The target is a secreted protein from Enterobacteriaceae.

Target sequence: MMLKMVMLFLMFFPCYCLPMDIKNIKDCKLEEGNKVKLISLSTVDGSTPYLIFDNVIVSAFLDGSIYSGDIILSKCIHHSLIFALNYGAPYMKGCLITGLSASAERSYKPNGFCFAERNIPESVWFGEDHTLIIIKNNNSVGEWRGKYIIYDSRGDEAQTFNKLPDTKNYKIYRLDLSK

Starting minibinder: QPRGGRPPTRAEHLMFIAIYFFKRGEIVTRPALLNAQHIISEALRDYGDQMTAEERDEGERTLAEIERRLREIDAQQ

Backbone model:
């Protein structure tokens, strides 16, 4: 007890060498015991999300892009992390993160897929060989195109639909009711 | 050697994060040390002359310590 308190006190004698603040936002278990941590790096320019996989540090967005703003969604679902960043209302960008891959020599990038819409996802549907992110379509932008915007892990672009797919063979996680 | 008022780049962000977690003793395995080494080396190479002296010095010291720990791990094989 006393020795741990002394060590903790010494650790709180900081040398602030860099003007930044790092916050842990969410920790999730992934497949096969792997873990991911969502952190936020705050500077004078805003807060930017980053990922840590068991101590390997990578960009949070799959293409390496930087966005700053407020993290408005962070949840662990089905051995995955889903997050979303509001980077200028009403716009947001987010990703579903499932793992980590080597992308080049000593370089890594997250596995998953991303979305960029005006609403957070209402649900995520995990199928046998693919994943769907379901987002309610904004009536002011695309009402005549369909009620839902669906991102599919197998495709490059979202598509709109008036009806949701058959729920059979999916494990469905609803997000809009659990705020 | 001020950054010139520009926001930090992604490489500089990653370097700051790597330094932060290394100092906390959280970067200890060979893969994590190699990742941190790569991150800090890239930031110093590409942006070192645009960093503040404090930022550059901290990155160089951290990189040297990471490299020493990697040599220790490799010597134990």
């Amino acid at each position: 007890m006393m020795l741990k308190m002394v060590m903790l006190f010494l650790m709180f004698f900081p040398c602030y060498c860099l003007p930044m603040d790092i916050k842990n936002i969410k920790d999730c278990k992934l497949e096969e015991g792997n873990k991911v941590k969502l952190i936020s790096l705050s500077t004078v320019d805003g807060s930017t999300p980053y990922l840590i996989f068991d101590n390997v540090i990578v960009s949070a967005f799959l293409d390496g892009s930087i966005y700053s703003g407020d993290i408005i969604l962070s949840k662990c679902i089905h051995h995955s992390l889903i997050f979303a960043l509001n980077y200028g209302a009403p716009y947001m960008k987010g990703c579903l993160i499932t793992g980590l891959s080597a992308s080049a020599e000593r370089s890594y990038k997250p596995n998953g897929f991303c979305f960029a819409e005006r609403n957070i996802p209402e649900s995520v549907w995990f199928g046998e060989d693919h994943t769907l992110i379901i987002i309610k379509n904004n009536n002011s932008v695309g009402e005549w195109r369909g009620k839902y915007i669906i991102y599919d892990s197998r495709g490059d672009e979202a598509q709109t639909f008036n009806k949701l797919p058959d729920t059979k063979n999916y494990k469905i996680y609803r997000l809009d009711l659990s705020k | 050697q001020p950054r010139g008022g520009r926001p930090p780049t992604r490489a500089e962000h990653l370097m700051f994060i790597a330094i932060y977690f290394f100092k906390r003793g959280e970067i200890v395995t060979r893969p994590a040390l190699l990742n941190a080494q790569h991150i800090i080396s890239e930031a110093l190479r590409d942006y070192g002359d645009q960093m503040t002296a404090e930022e550059r010095d901290e990155g160089e010291r951290t990189l040297a310590e990471i490299e020493r720990r990697l040599r220790e791990i490799d010597a134990q094989q």

Every structure and binding outcome described here is a computational prediction, not a measurement.

The first mutant puts N35A into helix 2 of the binder, where N35 lies against target V56 and Y108 and hydrogen-bonds to the I57 backbone. The replacement leaves the predicted hold looser than that of the template, the best design so far, and is dropped. Alanine keeps none of these contacts, probably being too short and nonpolar, and binder Q37 loses its hydrogen bond to target R106.

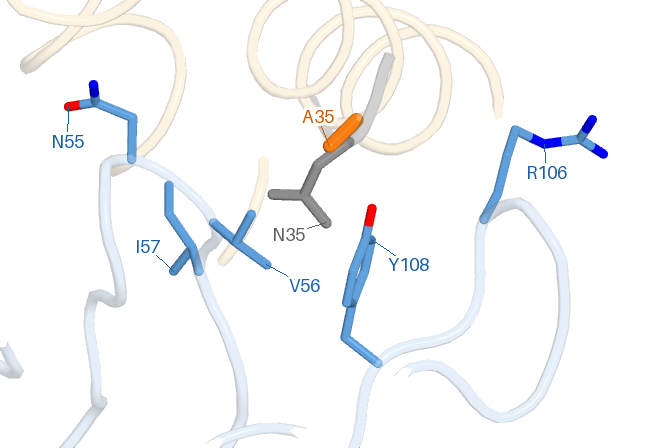
N35A beside target V56, I57 and Y108, with the old side chain gray, the new one orange and target residues blue. These views use one predicted model apiece and draw its polar contacts as dashes; the description keeps to bonds found in a majority of the models.

H13I replaces a helix 1 histidine that touches target L41, T48 and Y50 and hydrogen-bonds to Y50. Predicted binding verdict: greatly worsened. No reliable pose emerges, suggesting that hydrophobic bulk cannot substitute for a flat, hydrogen-bonding ring.

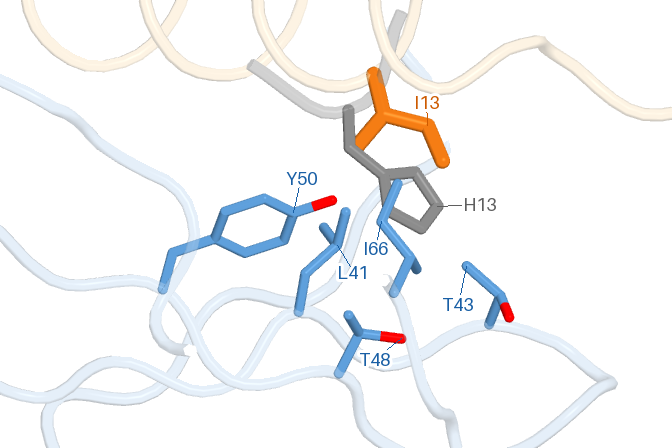
H13I with target L41, T48 and Y50.

Here L34M/E55D is examined: L34 in helix 2 rests on target R106, and E55 in helix 3 on target L18. Predicted binding is diminished. M34 still meets R106, but the shorter D55 loses L18, and binder Y20 loses target M20. These losses may be the cause, though neither replacement is tested alone.

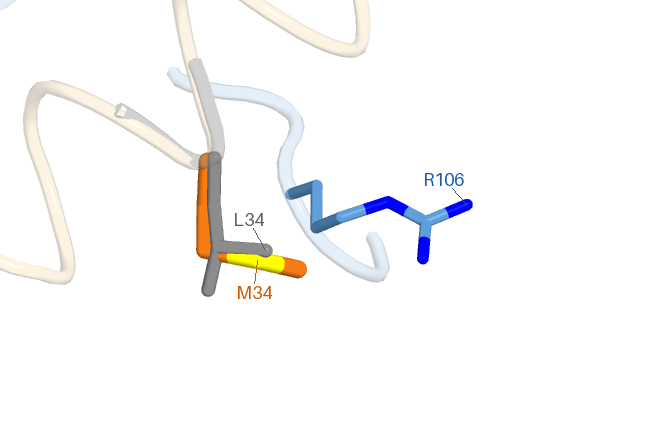
L34M beside target R106.

Q37M replaces the helix 2 glutamine that hydrogen-bonds to target R106. It leaves the modelled hold looser. Methionine finds no lasting contact, presumably because it lacks the amide oxygen that suits an arginine partner.

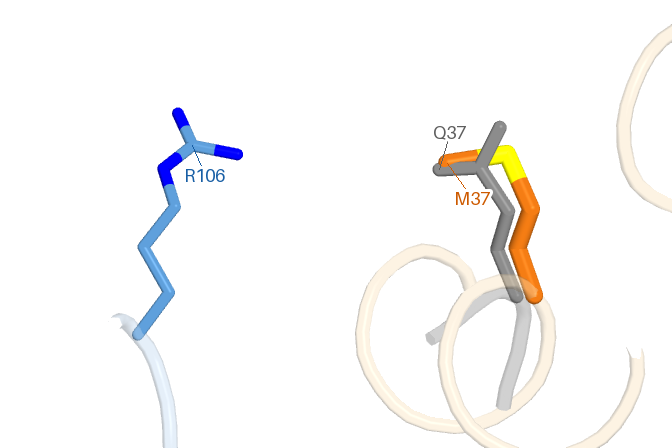
Q37M beside target R106.

E58R reverses the charge of a helix 3 residue with no stable target contact. Computed binding verdict: improved, and this mutant becomes the template. R58 makes no stable contact either. Binder F16 gains target I22 and L41, while binder Y20 and E55 lose target M20 and L18, respectively. The contacts offer no direct explanation.

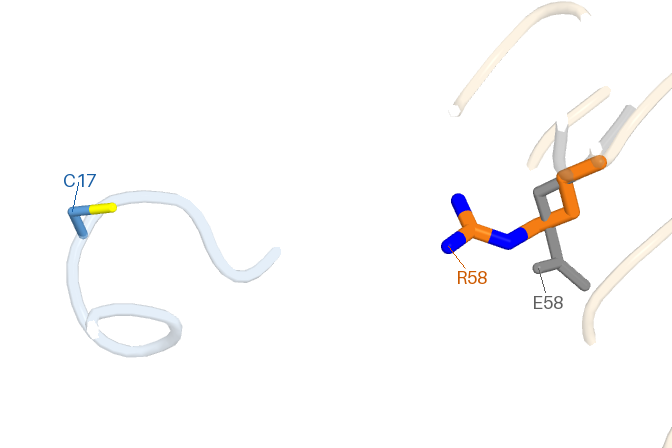
E58R with target C17.

Next comes L14K, at a helix 1 leucine lying against target Y50. Predicted binding is sharply diminished. The binder cannot be placed with confidence, plausibly because burying a charge on this nonpolar surface is costly.

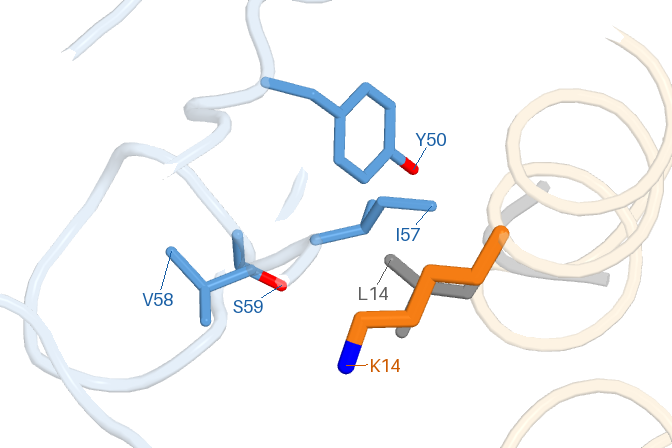
L14K with target Y50, I57 and V58.

L14F/H38N changes that leucine and the helix 2 histidine resting on target R106. It leaves the expected hold far looser, with no dependable pose. Phenylalanine may crowd target Y50, or asparagine may cover R106 poorly; the effects cannot be separated.

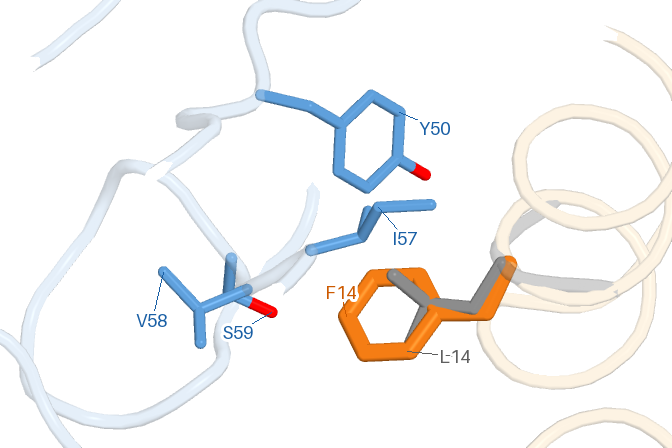
L14F with target Y50, I57 and V58.

L14Y/E26R again alters the contact with target Y50, along with a loop residue whose backbone hydrogen-bonds to target N55. Predicted binding verdict: much worsened. The binding geometry is uncertain. An aromatic ring may fit badly at binder position 14, though the charge reversal could also matter.

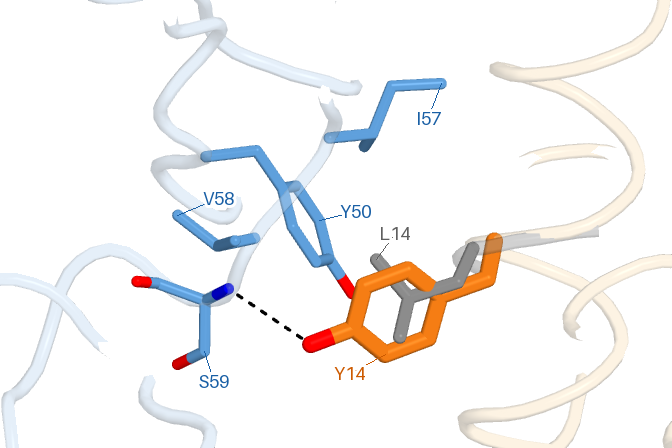
L14Y with target Y50, I57 and V58.

Here A18P/L34M/Q37K is examined. A18 in helix 1 grazes target I57, while L34 touches target R106 and Q37 hydrogen-bonds to it. Modelled binding is greatly diminished. The binder shifts: P18 meets I57 and M34 keeps R106, but K37 has no stable partner. Binder E12 and I17 gain target M20 and L41, while binder L14 leaves target Y50. Proline may distort the helix, and R106 may repel lysine.

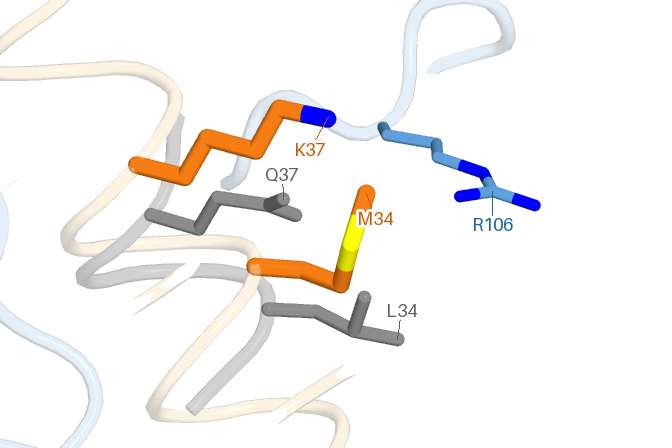
L34M and Q37K around target R106.

F16K/P31L/Q37E alters the helix 1 ring covering target M20, I22 and L41, a helix 2 proline brushing target V56 and Y108, and the glutamine bonded to target R106. The predicted hold ends up far looser. L31 settles against V56 and Y108, but K16 retains only M20, E37 hardly reaches R106, and binder I17 loses target I22. Lost nonpolar packing and the missing hydrogen bond are both plausible causes.

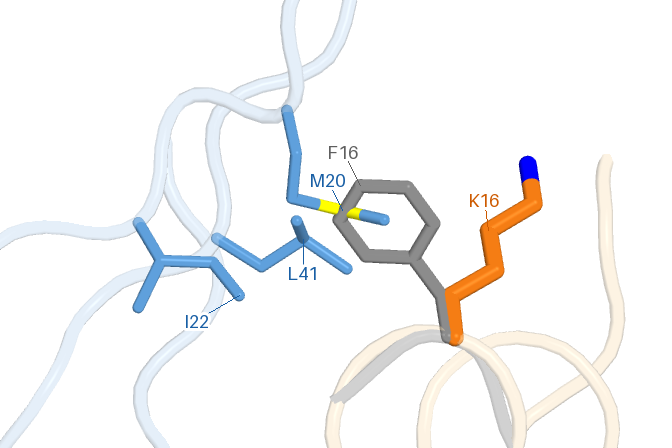
F16K with target M20, I22 and L41.

In L14V/P31E/A32E, the original leucine touches target Y50, the proline skims target V56 and Y108, and the helix 2 alanine meets target N55. Computed binding verdict: severely worsened. No trustworthy pose is found. Valine is shorter than leucine and less suited to helices, and the adjacent new negative charges may add a penalty.

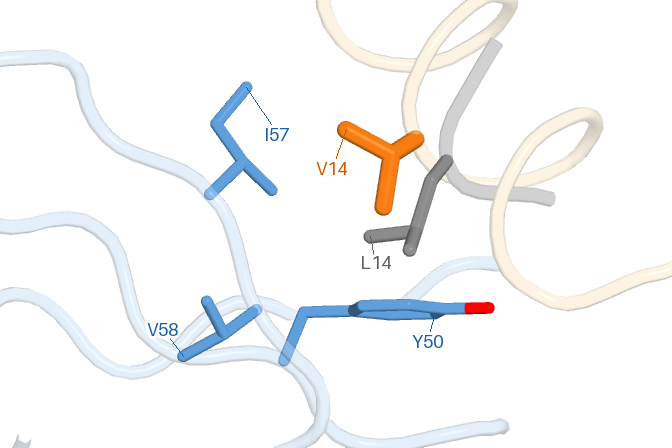
L14V with target Y50, I57 and V58.

The next mutant is F16L/A32Q/N35F. F16 covers target M20, I22 and L41, A32 touches target N55, and N35 engages target V56 and the I57 backbone. Predicted binding is strongly diminished, and the binder's placement is unresolved. Phenylalanine cannot supply the N35 hydrogen bond, which echoes N35A, but any of the replacements could contribute.

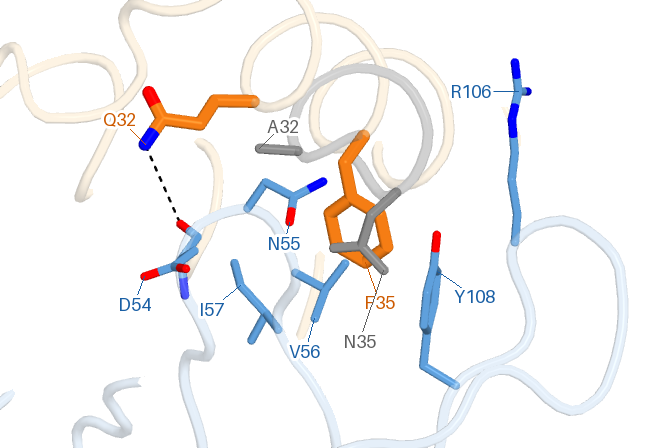
N35F and A32Q with target N55, V56, I57 and Y108.

Y20F/P31W/L34W changes a helix 1 tyrosine on target I22, the proline near target V56 and Y108, and the leucine on target R106. It leaves the modelled hold much looser, without a credible pose. Two tryptophans may overfill the helix 2 face, although the missing hydroxyl cannot be excluded.

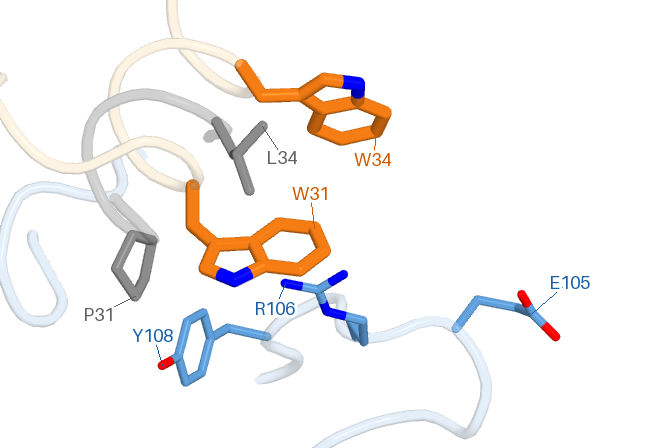
P31W and L34W with target E105, R106 and Y108.

P8Y/F21Y replaces a loop proline that grazes target I66 and a helix 1 phenylalanine against target I22 and I52. Predicted binding verdict: improved, so both replacements join the template. In a shifted pose, Y8 rests on target T43 and its backbone hydrogen-bonds to target D45. Y21 keeps the ring's packing and adds a hydrogen bond to target N24. Binder L14, I17 and Y20 gain target V58, L41 and M20, respectively, while binder F16 loses target I22 and L41, and binder L34 loses target R106. The new hydrogen bonds may explain the gain, but neither tyrosine can be credited alone.

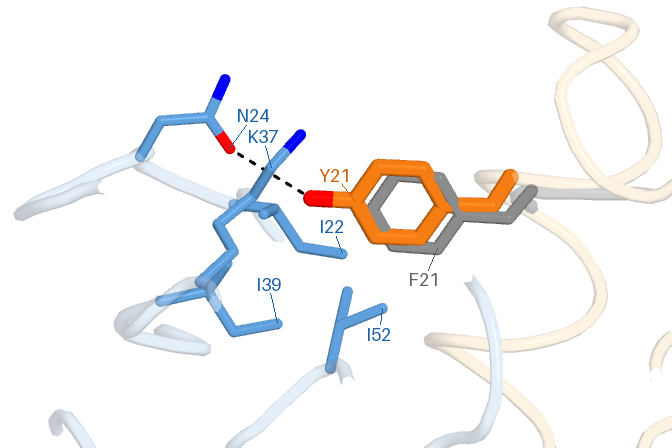
F21Y with target I22, N24 and I52.

Here R3E/F16Y/A18L is examined. Loop residue R3 skims target D45, F16 now lies on target L18 and M20, and A18 grazes target I57. Expected binding is greatly diminished. Binder Y16 hydrogen-bonds to the target M20 backbone and touches M20, I22 and L41, and the new leucine meets I57. However, E3 has no stable contact, and binder H13, L14 and Y20 lose target T48, V58 and M20, respectively. The added bulk may gain local contacts at the expense of the overall helix 1 fit.

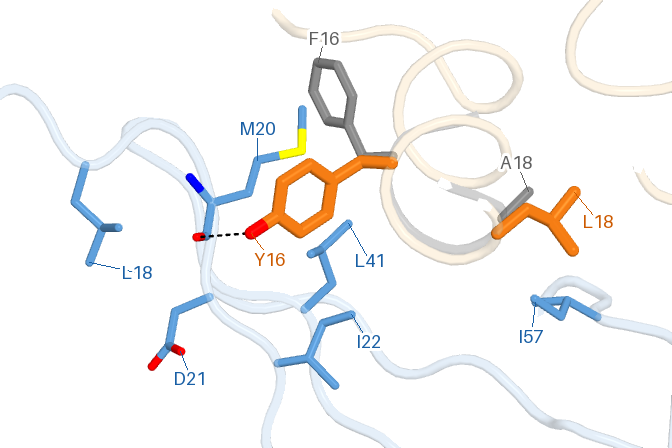
F16Y and A18L with target M20, I22, L41 and I57.

In R10N/A32S/R58A, the original R10 in helix 1 lies on target I66 and A32 brushes target N55, while R58 by now touches target L18 and hydrogen-bonds to the target Y16 backbone. The replacements leave the predicted hold tighter and are all carried forward. N10 keeps I66 and hydrogen-bonds to target Y50 and S59, S32 sits against N55, and A58 only grazes L18. Binder L34 and Q37 regain target R106. The short amide's hydrogen bonds are an appealing explanation, though its effect is not isolated.

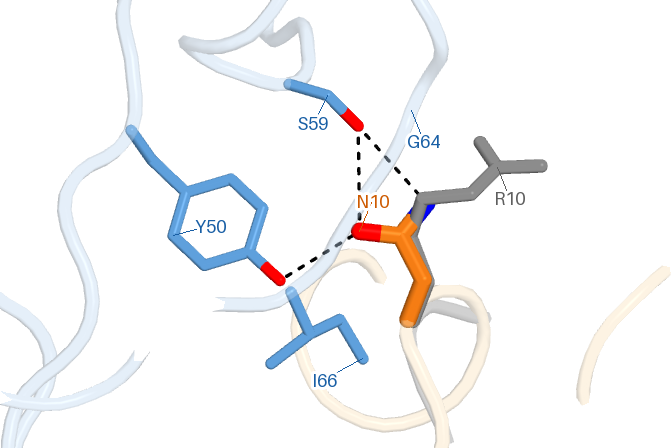
R10N with target Y50, S59 and I66.

I19G/H38E/E54M alters a helix 1 isoleucine on target L18, the histidine on target R106, and a helix 3 glutamate without a stable partner. Computed binding verdict: greatly worsened. M54 reaches target Y16 and C17, but G19 loses its contact, E38 scarcely meets R106, and binder F16 loses target M20. Glycine may destabilize the helix, and an opposite charge alone may not replace a ring against arginine.

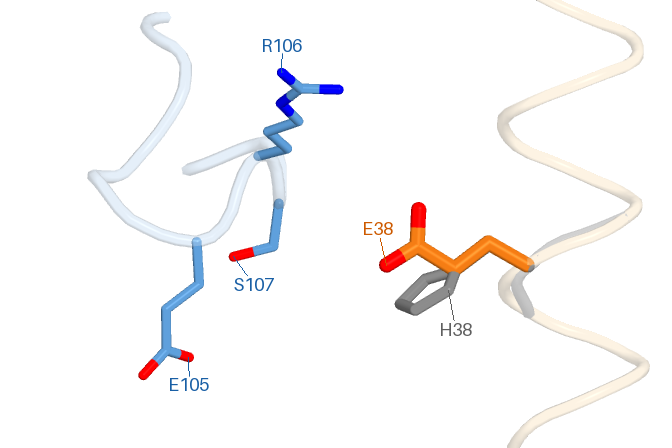
H38E with target E105, R106 and S107.

The best design overall carries P8Y/R10N/F21Y/A32S/E58A relative to the start. It is predicted to bind far better than the starting design, with a confidently modelled interface.

Final sequence: QPRGGRPYTNAEHLMFIAIYYFKRGEIVTRPSLLNAQHIISEALRDYGDQMTAEERDAGERTLAEIERRLREIDAQQ

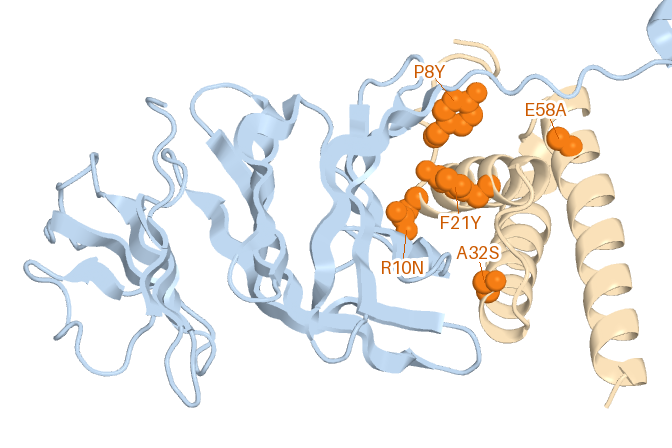
The final complex, with the target pale blue, the binder pale orange and side chains that differ from the start as orange spheres.

The predictions favor a largely nonpolar helix 1 face, with binder L14, F16, I17, I19, Y20 and Y21 covering target L18, M20, I22, I39, L41, Y50, I52, I57 and V58. Around it they favor neutral hydrogen-bonding side chains: H13 for target Y50, N35 for the target I57 backbone, and Q37 for target R106, which binder L34 and H38 also touch. Tyrosines at binder positions 8 and 21, asparagine at 10, serine at 32 and alanine at 58 are favored in the combinations tried.

The clearest things to avoid in the binder are trading H13, N35 or Q37 for nonpolar side chains and putting lysine at position 14, where every mutant lacking leucine fares far worse in the models. Combined replacements also argue, less directly, against proline or glycine within helix 1, changes to F16, charges at 37 or 38, and large aromatic rings on helix 2.